Interviewer: The target is a DUF3024 domain-containing protein from the Patescibacteria group: MDNKEQEKVINQIEKFFEVPERVADKIKIIAEKVRGGYVLIETRPRWDGSAGPWTKHPIAKIVFHNPLQEWRVYWMRASGKWWFYGQYKTFNKVLKIIDEDKDGCFWG

The starting binder is a nanobody: EVQLVESGGGLVQAGGSLRLSCAASGSIFDYRDLGWYRQAPGKQRVVVASIYRGGIISYSNSVKGRFTISRDNAKNTVYLQMNSLKPEDTAVYYCWLRRSPGADYWGQGTQVTVSS

The predicted pose of the binder on its target:
């Protein structure tokens, strides 16, 4: 996948999780490319109000599995390790699963 | 489908306090956004206070420092503590939840009237 295609996927993710203006100074959801996929990252201003880059907390990893032609989703546990969550046929389904967060794995 | 029922509205003198409650018929844990809007006669509904995903609380400038939003996920209830009430706070107050863009749920509203 070339850089232009990766940028389109990143923009799709960031648009899907775009926050309302009233909270945009407190939280932003970004995506970063990783080997075989993308990581969703929750960013927030530094806790103490100091200047500098916002803090980053990975919340989900999305990987395409070429042999089975499916998307695999992982969530970040307190150990800092990725744990398998589920597999889905379409990218839009992946975004909805992460957004709905029925099991409380991604957002909190 | 989630149903929302507000309570706690009424008539109060300026400077007084009220506590609004919003009971949801289902879990409110997974919603992107939840909170309170208000609508004064002849005006559009405007956001008063909200809790966004990740516990991010926001208040409109007109209520900051006077109102406190909170929630109890175990009881599926959202609260709005309103202190130092002013006549301009007079409105119908609506509980509101958003699962995703285009998936909003509204209560029927509760009247708050602040007399001078």
């Amino acid at each position: 996948m070339d850089n232009k295609e990766q940028e389109k996927v990143i923009n799709q993710i960031e648009k899907f999780f775009e926050v309302p203006e009233r909270v945009a100074d407190k939280i932003k959801i970004i995506a970063e490319k990783v080997r075989g996929g993308y990581v969703l990252i929750e960013t927030r201003p530094r806790w103490d109000g100091s200047a500098g880059p916002w803090t980053k907390h990975p919340i989900a990893k999305i990987v395409f599995h070429n042999p089975l032609q499916e998307w695999r989703v992982y969530w970040m546990r307190a150990s800092g390790k990725w744990w398998f969550y589920g597999q889905y046929k379409t990218f839009n389904k992946v975004l909805k699963i992460i957004d709905e967060d029925k099991d409380g794995c991604f957002w909190g | 489908e989630v149903q929302l029922v507000e309570s706690g509205g009424g008539l109060v003198q300026a400077g007084g306090s009220l506590r609004l409650s919003c009971a949801a018929s289902g879990s409110i844990f997974d919603y992107r956004d939840l909170g309170w809007y208000r609508q004064a006669p002849g005006k559009q509904r405007v956001v008063v206070a909200s809790i966004y995903r990740g516990g991010i609380i926001s208040y409109s400038n007109s209520v900051k420092g006077r109102f406190t939003i909170s929630r109890d996920n175990a009881k599926n209830t959202v609260y709005l503590q309103m202190n130092s009430l002013k006549p301009e706070d007079t409105a119908v107050y609506y509980c509101w939840l958003r699962r995703s863009p285009g998936a909003d749920y509204w209560g029927q509203g509760t009247q708050v009237t602040v007399s001078s």

Numbering runs sequentially along each chain. Where do they meet?

Designer: The binder's CDR2 lies against target Val19, Pro20, Val23, Lys26 and Ile27. Binder Asp33 pairs with target Arg22, and binder Arg32 and Arg53 with target Asp99. All structures and binding effects here come from computation, not measurement. Each candidate carries replacements in the binder and is compared with the reference, the best design so far.

Interviewer: I need a candidate at least as good as the reference. Does Phe29Leu with Ser50Thr, Arg53Lys and Gly54Tyr clear that bar?

Designer: No, it is predicted to fall far short, with no reliable placement on the target. The original residues touch target Gly104, Arg22, Asp99 and Arg44, respectively. With so much changed together, no single replacement can be blamed.

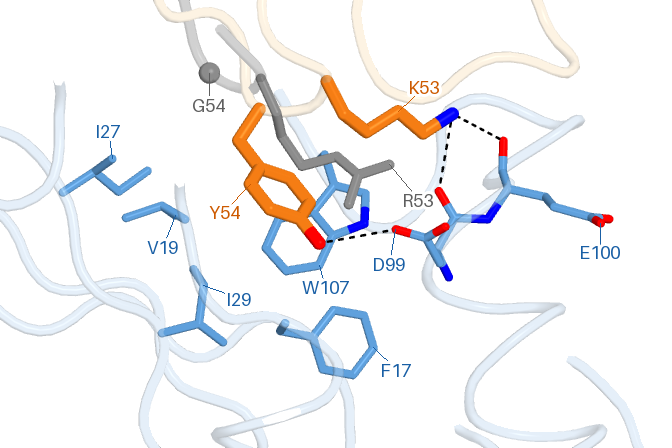
Gly54Tyr and Arg53Lys near target Ile27, Asp99 and Trp107, with old side chains gray, new ones orange and target residues blue. Throughout, dashed lines are the polar contacts of just the one model drawn; the text counts only contacts that most of the models share.

Interviewer: Up, down or flat: what does Gly54Leu do in CDR2?

Designer: Down, in the prediction. The glycine backbone hydrogen-bonds to target Arg44, whereas leucine makes no lasting contact. The larger side chain may not fit with the loop's other residues as they are.

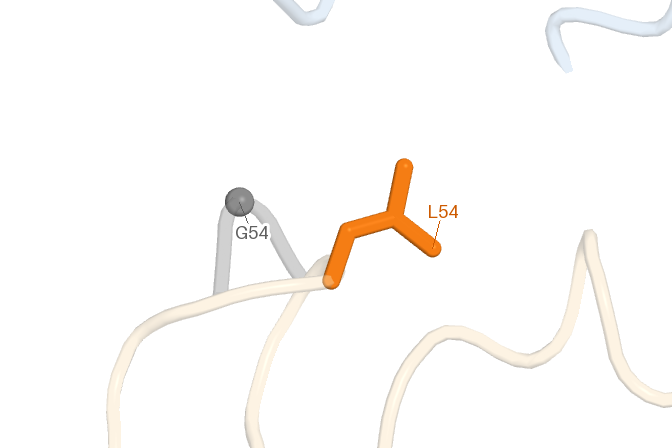
Gly54Leu, with the old binder laid onto the new pose and no target residue close enough to draw.

Interviewer: Does Asp30Leu with Ser50Val compromise recognition?

Designer: Yes, severely: no convincing complex is predicted. In the reference, binder Asp30 rests against target Glu100, and binder Ser50 hydrogen-bonds to target Arg22. Valine has no hydroxyl for that bond, though either replacement could be responsible.

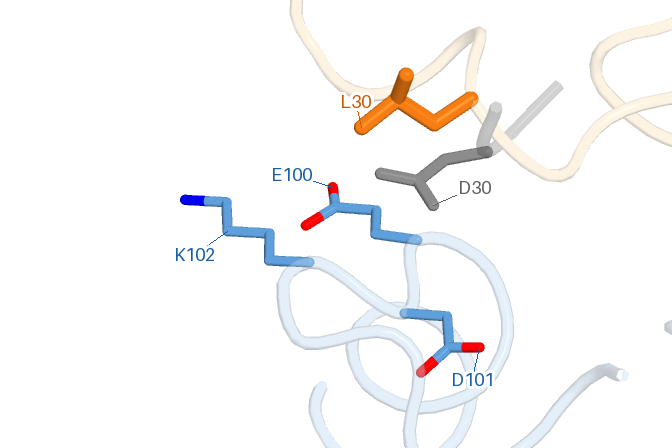
Asp30Leu beside target Glu100, Asp101 and Lys102.

Interviewer: Does Phe29Tyr, in CDR1, make a weaker binder?

Designer: No, a stronger one by prediction, and it becomes the reference. Phenylalanine lies against target Gly104, while tyrosine, with its added hydroxyl, only grazes target Asp101. Those contacts don't explain the gain.

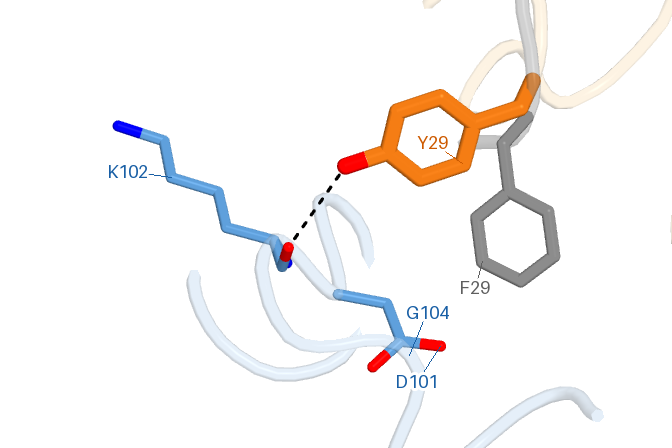
Phe29Tyr beside target Asp101, Lys102 and Gly104.

Interviewer: Claim: Arg53Ser is better than the reference. Agree or disagree?

Designer: Disagree; it is expected to bind far worse, and its position is uncertain. This CDR2 arginine forms a salt bridge with target Asp99, hydrogen-bonds to that residue's backbone and leans on target Trp107. Serine is short and uncharged, so it probably can do none of this.

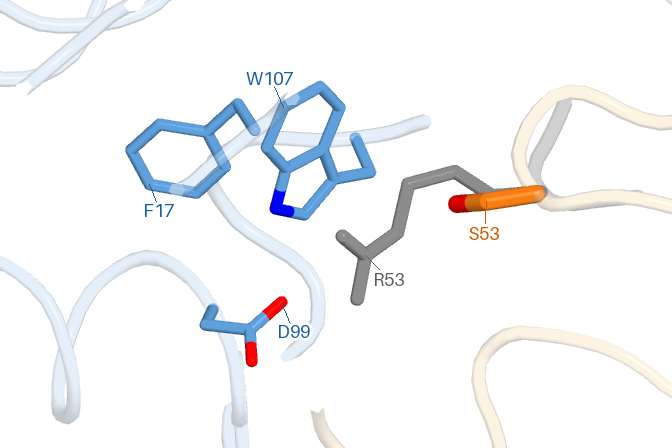
Arg53Ser, laid onto the earlier pose, with target Phe17, Asp99 and Trp107.

Interviewer: Is Ile56Leu at least as good as the reference?

Designer: No, it falls well short in the model. Isoleucine spans target Val23, Lys26 and Ile27; leucine keeps only Ile27. Binder Ser50 and Trp96 gain packing on target Arg22, but binder Gly54 loses its bond to target Arg44. Since the two side chains are isomers, shape seems to matter: isoleucine branches at the beta carbon, next to the backbone, and leucine farther out.

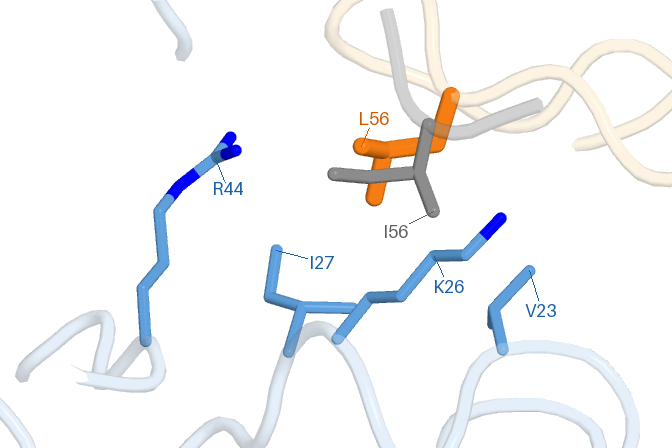
Ile56Leu with target Val23, Lys26, Ile27 and Arg44.

Interviewer: Gly54Leu together with Ile56Val: up, down or flat?

Designer: Predicted binding goes up, and both carry forward. Valine, also beta-branched, keeps isoleucine's contacts. Binder Leu54 retains the backbone bond to target Arg44 and now nestles against target Ile27, Glu42 and Trp107. Gly54Leu fares worse alone, so the smaller neighbour may give it room. No candidate isolates Ile56Val.

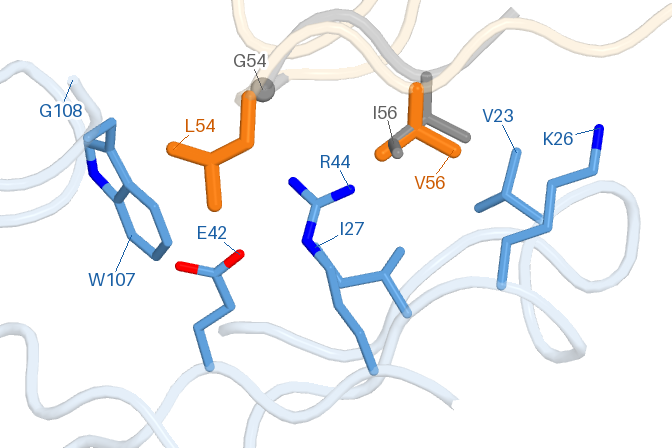
Ile56Val and Gly54Leu with target Val23, Lys26, Ile27, Glu42, Arg44 and Trp107.

Interviewer: Does Asp33Asn, in CDR1, compromise recognition?

Designer: Yes, predicted recognition suffers badly, with no dependable docking. The aspartate forms a salt bridge with target Arg22. Asparagine is nearly the same size but neutral, which points to charge as the requirement.

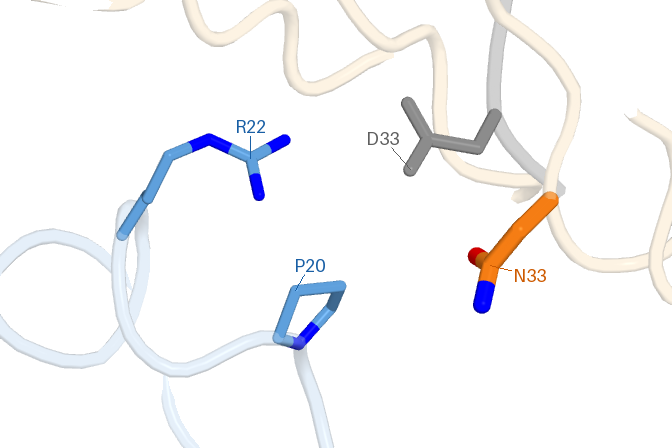
Asp33Asn beside target Pro20 and Arg22.

Interviewer: Does Asp33Tyr weaken the binder?

Designer: Yes, it is computed to be much weaker, again without a settled placement. An aromatic ring can stack against arginine, but here that apparently cannot substitute for the salt bridge to target Arg22.

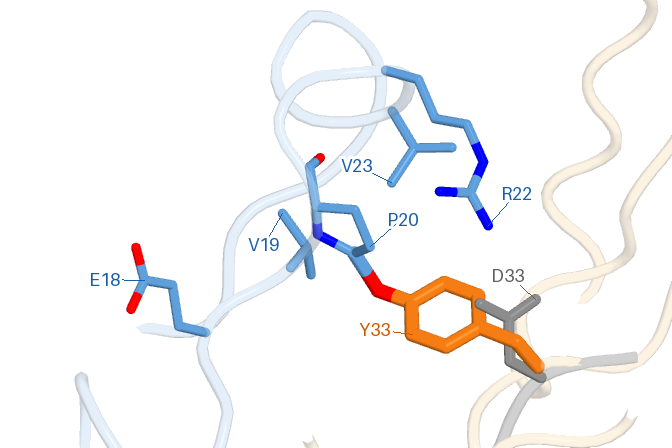
Asp33Tyr with target Val19, Pro20, Arg22 and Val23.

Interviewer: Claim: Tyr52Thr improves on the reference. Do you agree?

Designer: I disagree; the prediction is far worse and offers no trustworthy complex. This CDR2 tyrosine covers target Val19, Pro20 and Val23, a nonpolar patch that suits a broad ring. Threonine is probably too small to cover it.

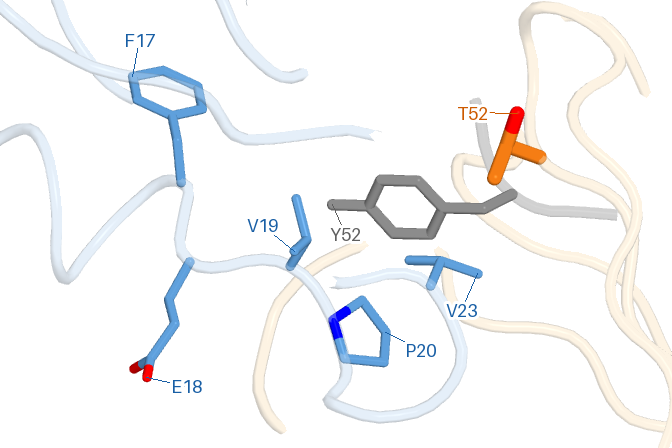
Tyr52Thr, laid onto the earlier pose, with target Val19, Pro20 and Val23.

Interviewer: Does Asp30Asn meet the bar set by the reference?

Designer: Yes, it is predicted to surpass it, and is kept. Aspartate only brushes target Glu100, whereas asparagine hydrogen-bonds to that residue's backbone. Binder Tyr29 also settles against target Gly104. Beside an acidic stretch of the target, trading a negative charge for a hydrogen-bond donor plausibly helps.

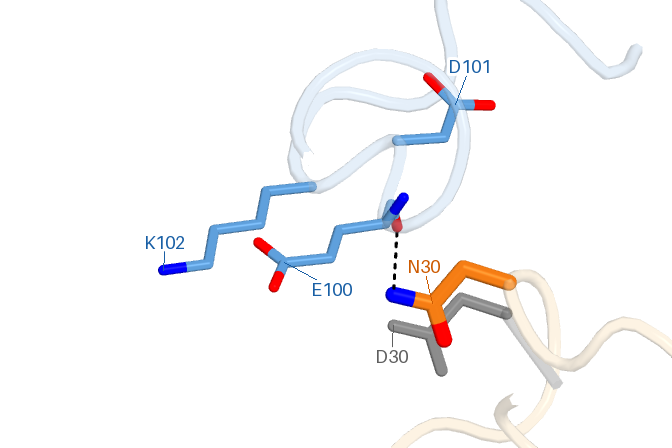
Asp30Asn beside target Glu100, Asp101 and Lys102.

Interviewer: With Asn30 in the binder, does Asp33Asn send things up, down or flat?

Designer: Sharply down, by prediction, and the binder again finds no clear position. The gain nearby evidently doesn't make up for removing the negative charge facing target Arg22.

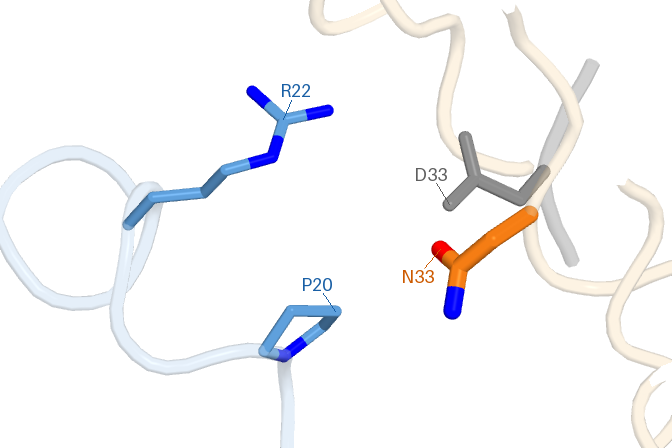
Asp33Asn with target Pro20 and Arg22.

Interviewer: Is recognition compromised by Asn30Asp, Asp33Glu, Arg53Trp and Ser58Trp together?

Designer: Yes, heavily, in the model. Binder Glu33 keeps the salt bridge to target Arg22, and binder Trp58 lies against that arginine as serine does. But binder Trp53 gives up target Asp99, touching Phe17 and Trp107, and binder Asp30 loses the bond to target Glu100.

Elsewhere, binder Tyr29 leaves target Gly104, binder Arg32 and Ser50 lose their hydrogen bonds to target Phe16 and Arg22, and binder Arg98 comes near the like-charged Arg22. The damage is too widespread to assign to one replacement.

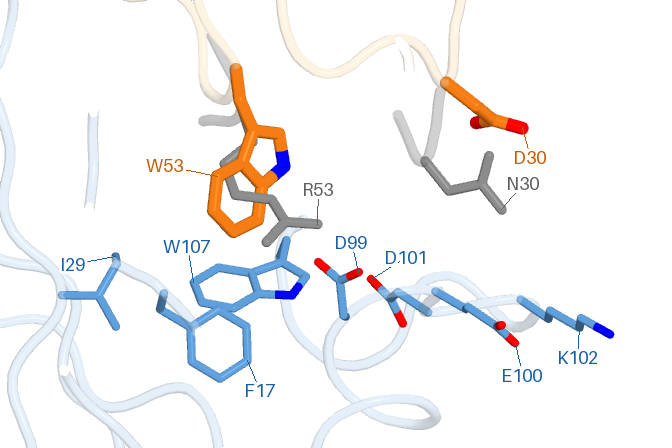
Arg53Trp and Asn30Asp with target Phe17, Asp99, Glu100 and Trp107.

Interviewer: Do Arg32Tyr, Arg53Met, Leu54Ile and Ile57Val make a weaker binder?

Designer: Yes, far weaker as predicted, with no credible complex. Both arginines that pair with target Asp99 are gone, which is a likely cause. Still, binder Leu54 packs on target Ile27 and Trp107, and binder Ile57 bonds through its backbone to target Lys26, so those replacements may contribute.

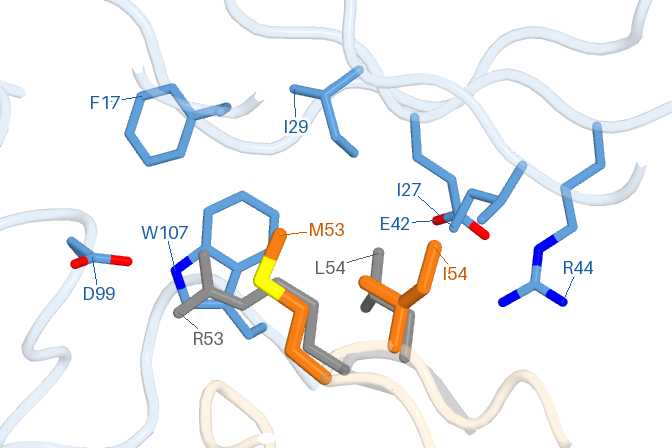
Leu54Ile and Arg53Met, laid onto the earlier pose, with target Ile27, Glu42, Arg44, Asp99 and Trp107.

Interviewer: Claim: Ser50Tyr, Tyr52Lys, Val56Pro and Ile57Asn make a better binder. Agree or disagree?

Designer: Disagree; predicted binding is much worse, and the orientation is unresolved. These replacements remove the serine that bonds to target Arg22 and put a charge where tyrosine covers the nonpolar patch. Proline may also distort the backbone near target Lys26. Their effects can't be separated.

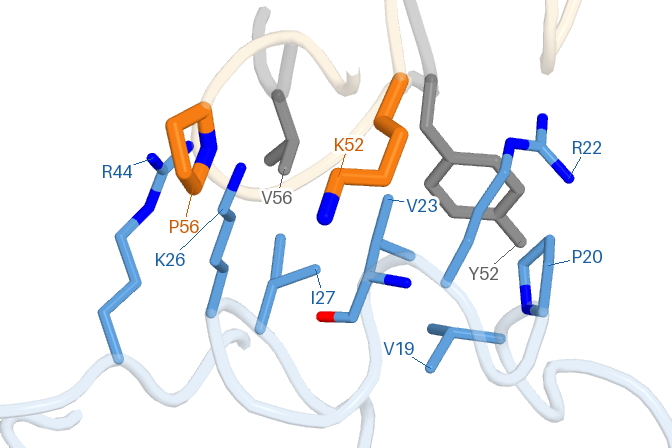
Tyr52Lys and Val56Pro, laid onto the earlier pose, with target Val19, Pro20, Val23, Lys26 and Ile27.

Interviewer: Does a candidate with Tyr29Asn, Ile57Gln, Arg99Lys and Ser100Arg clear the bar?

Designer: Yes, it roughly matches the reference in the prediction, but doesn't replace it. Binder Asn29 loses tyrosine's backbone bonds to target Asp101 and Lys102 and its packing on Gly104, and binder Asn30 lets go of target Glu100. Binder Gln57 keeps the bond to target Lys26, which needs only the backbone.

In CDR3, Lys99 skims target Asp99 as arginine does, while Arg100 loses serine's faint contact there. The lost CDR1 contacts may be dispensable, or offset in ways the contacts don't show.

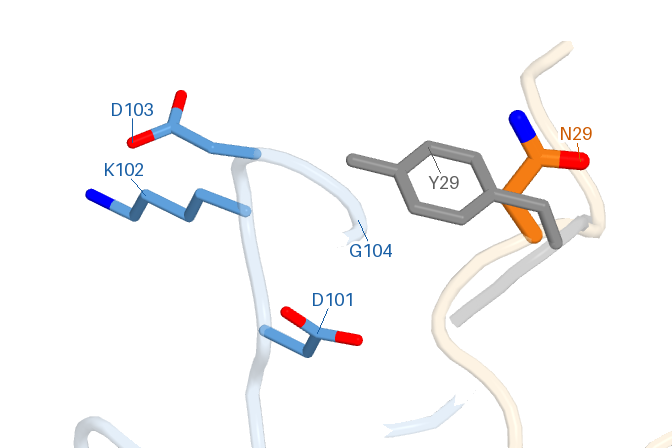
Tyr29Asn beside target Asp101, Lys102, Asp103 and Gly104.

Interviewer: Up, down or flat for Asn30Thr, Ser100Thr, Pro101Ala and Gly102Asp?

Designer: Up, as modelled, and all are kept. CDR3, previously almost out of contact, now engages. Binder Thr100 presses on target Asp99 and Glu100, binder Ala101 rests on target Phe16 and bonds through its backbone to Asp99, and binder Asp102 just reaches target Lys96. Binder Ser58 also gains a bond to the backbone of target Arg22.

Against that, binder Thr30 trades the bond to target Glu100 for glancing contacts, and binder Tyr29 comes off target Gly104. Removing proline frees a backbone NH and may let CDR3 settle, but the credit belongs to the set.

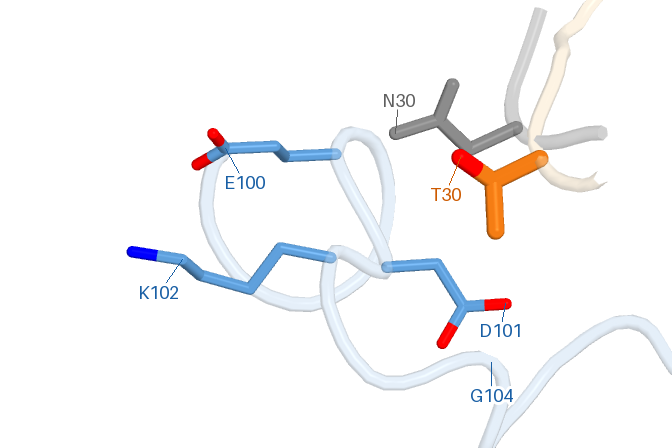
Asn30Thr beside target Glu100, Asp101, Lys102 and Gly104.

Interviewer: Does Arg53Trp with Leu54Trp compromise recognition?

Designer: Yes, the predicted loss is large, with no reliable fit. Tryptophan cannot form the arginine's salt bridge with target Asp99, and a second bulky ring may crowd the space leucine fills among target Ile27, Glu42 and Trp107. Either could account for it.

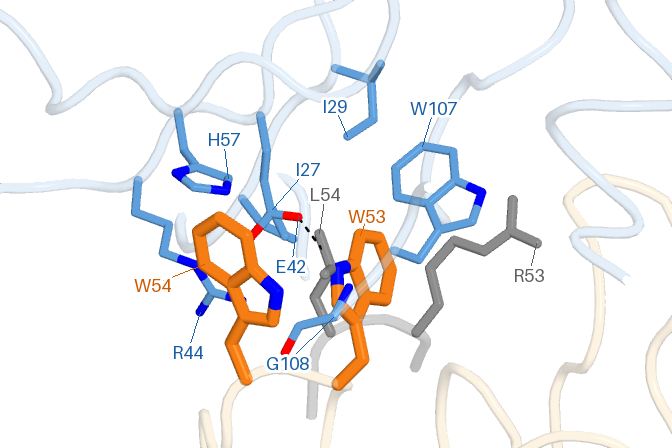
Leu54Trp and Arg53Trp with target Ile27, Glu42, Arg44 and Trp107.

Interviewer: Which design comes out best overall?

Designer: The one carrying Phe29Tyr, Asp30Thr, Gly54Leu, Ile56Val, Ser100Thr, Pro101Ala and Gly102Asp. It is predicted to bind far better than the start, with a confidently modelled interface.

Its sequence is: EVQLVESGGGLVQAGGSLRLSCAASGSIYTYRDLGWYRQAPGKQRVVVASIYRLGVISYSNSVKGRFTISRDNAKNTVYLQMNSLKPEDTAVYYCWLRRTADADYWGQGTQVTVSS

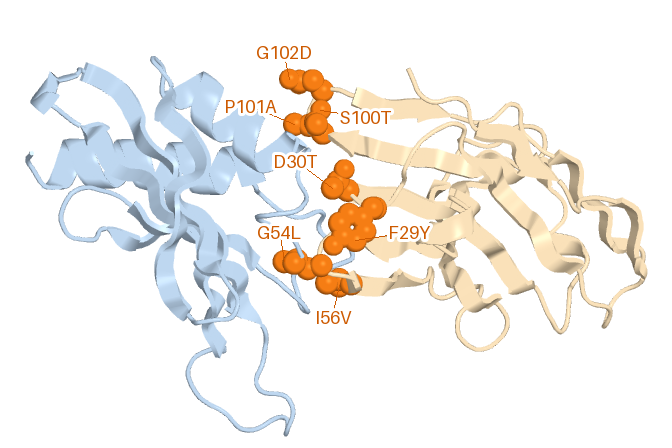
The whole final complex, with the target pale blue, the binder pale orange and side chains that differ from the start as orange spheres.

Interviewer: What does this target want from a binder?

Designer: The predictions favor opposite charges at two places: binder Asp33 against target Arg22, and binder Arg53 against target Asp99. Binder Ser50 and Arg32 support those respective sites, though neither is replaced alone.

They also favor well-fitted nonpolar packing in the binder's CDR2: a broad ring at 52 over target Val19, Pro20 and Val23, a beta-branched side chain at 56, and leucine at 54 when valine accompanies it at 56. Near the target's acidic stretch, they prefer a neutral polar residue at binder position 30 and a CDR3 that reaches target Phe16, Asp99 and Glu100. Binder positions 29 and 57 appear more tolerant.

They advise against removing the charge at binder position 33 or 53, shrinking Tyr52, placing leucine at 56, or enlarging 54 without considering its neighbour.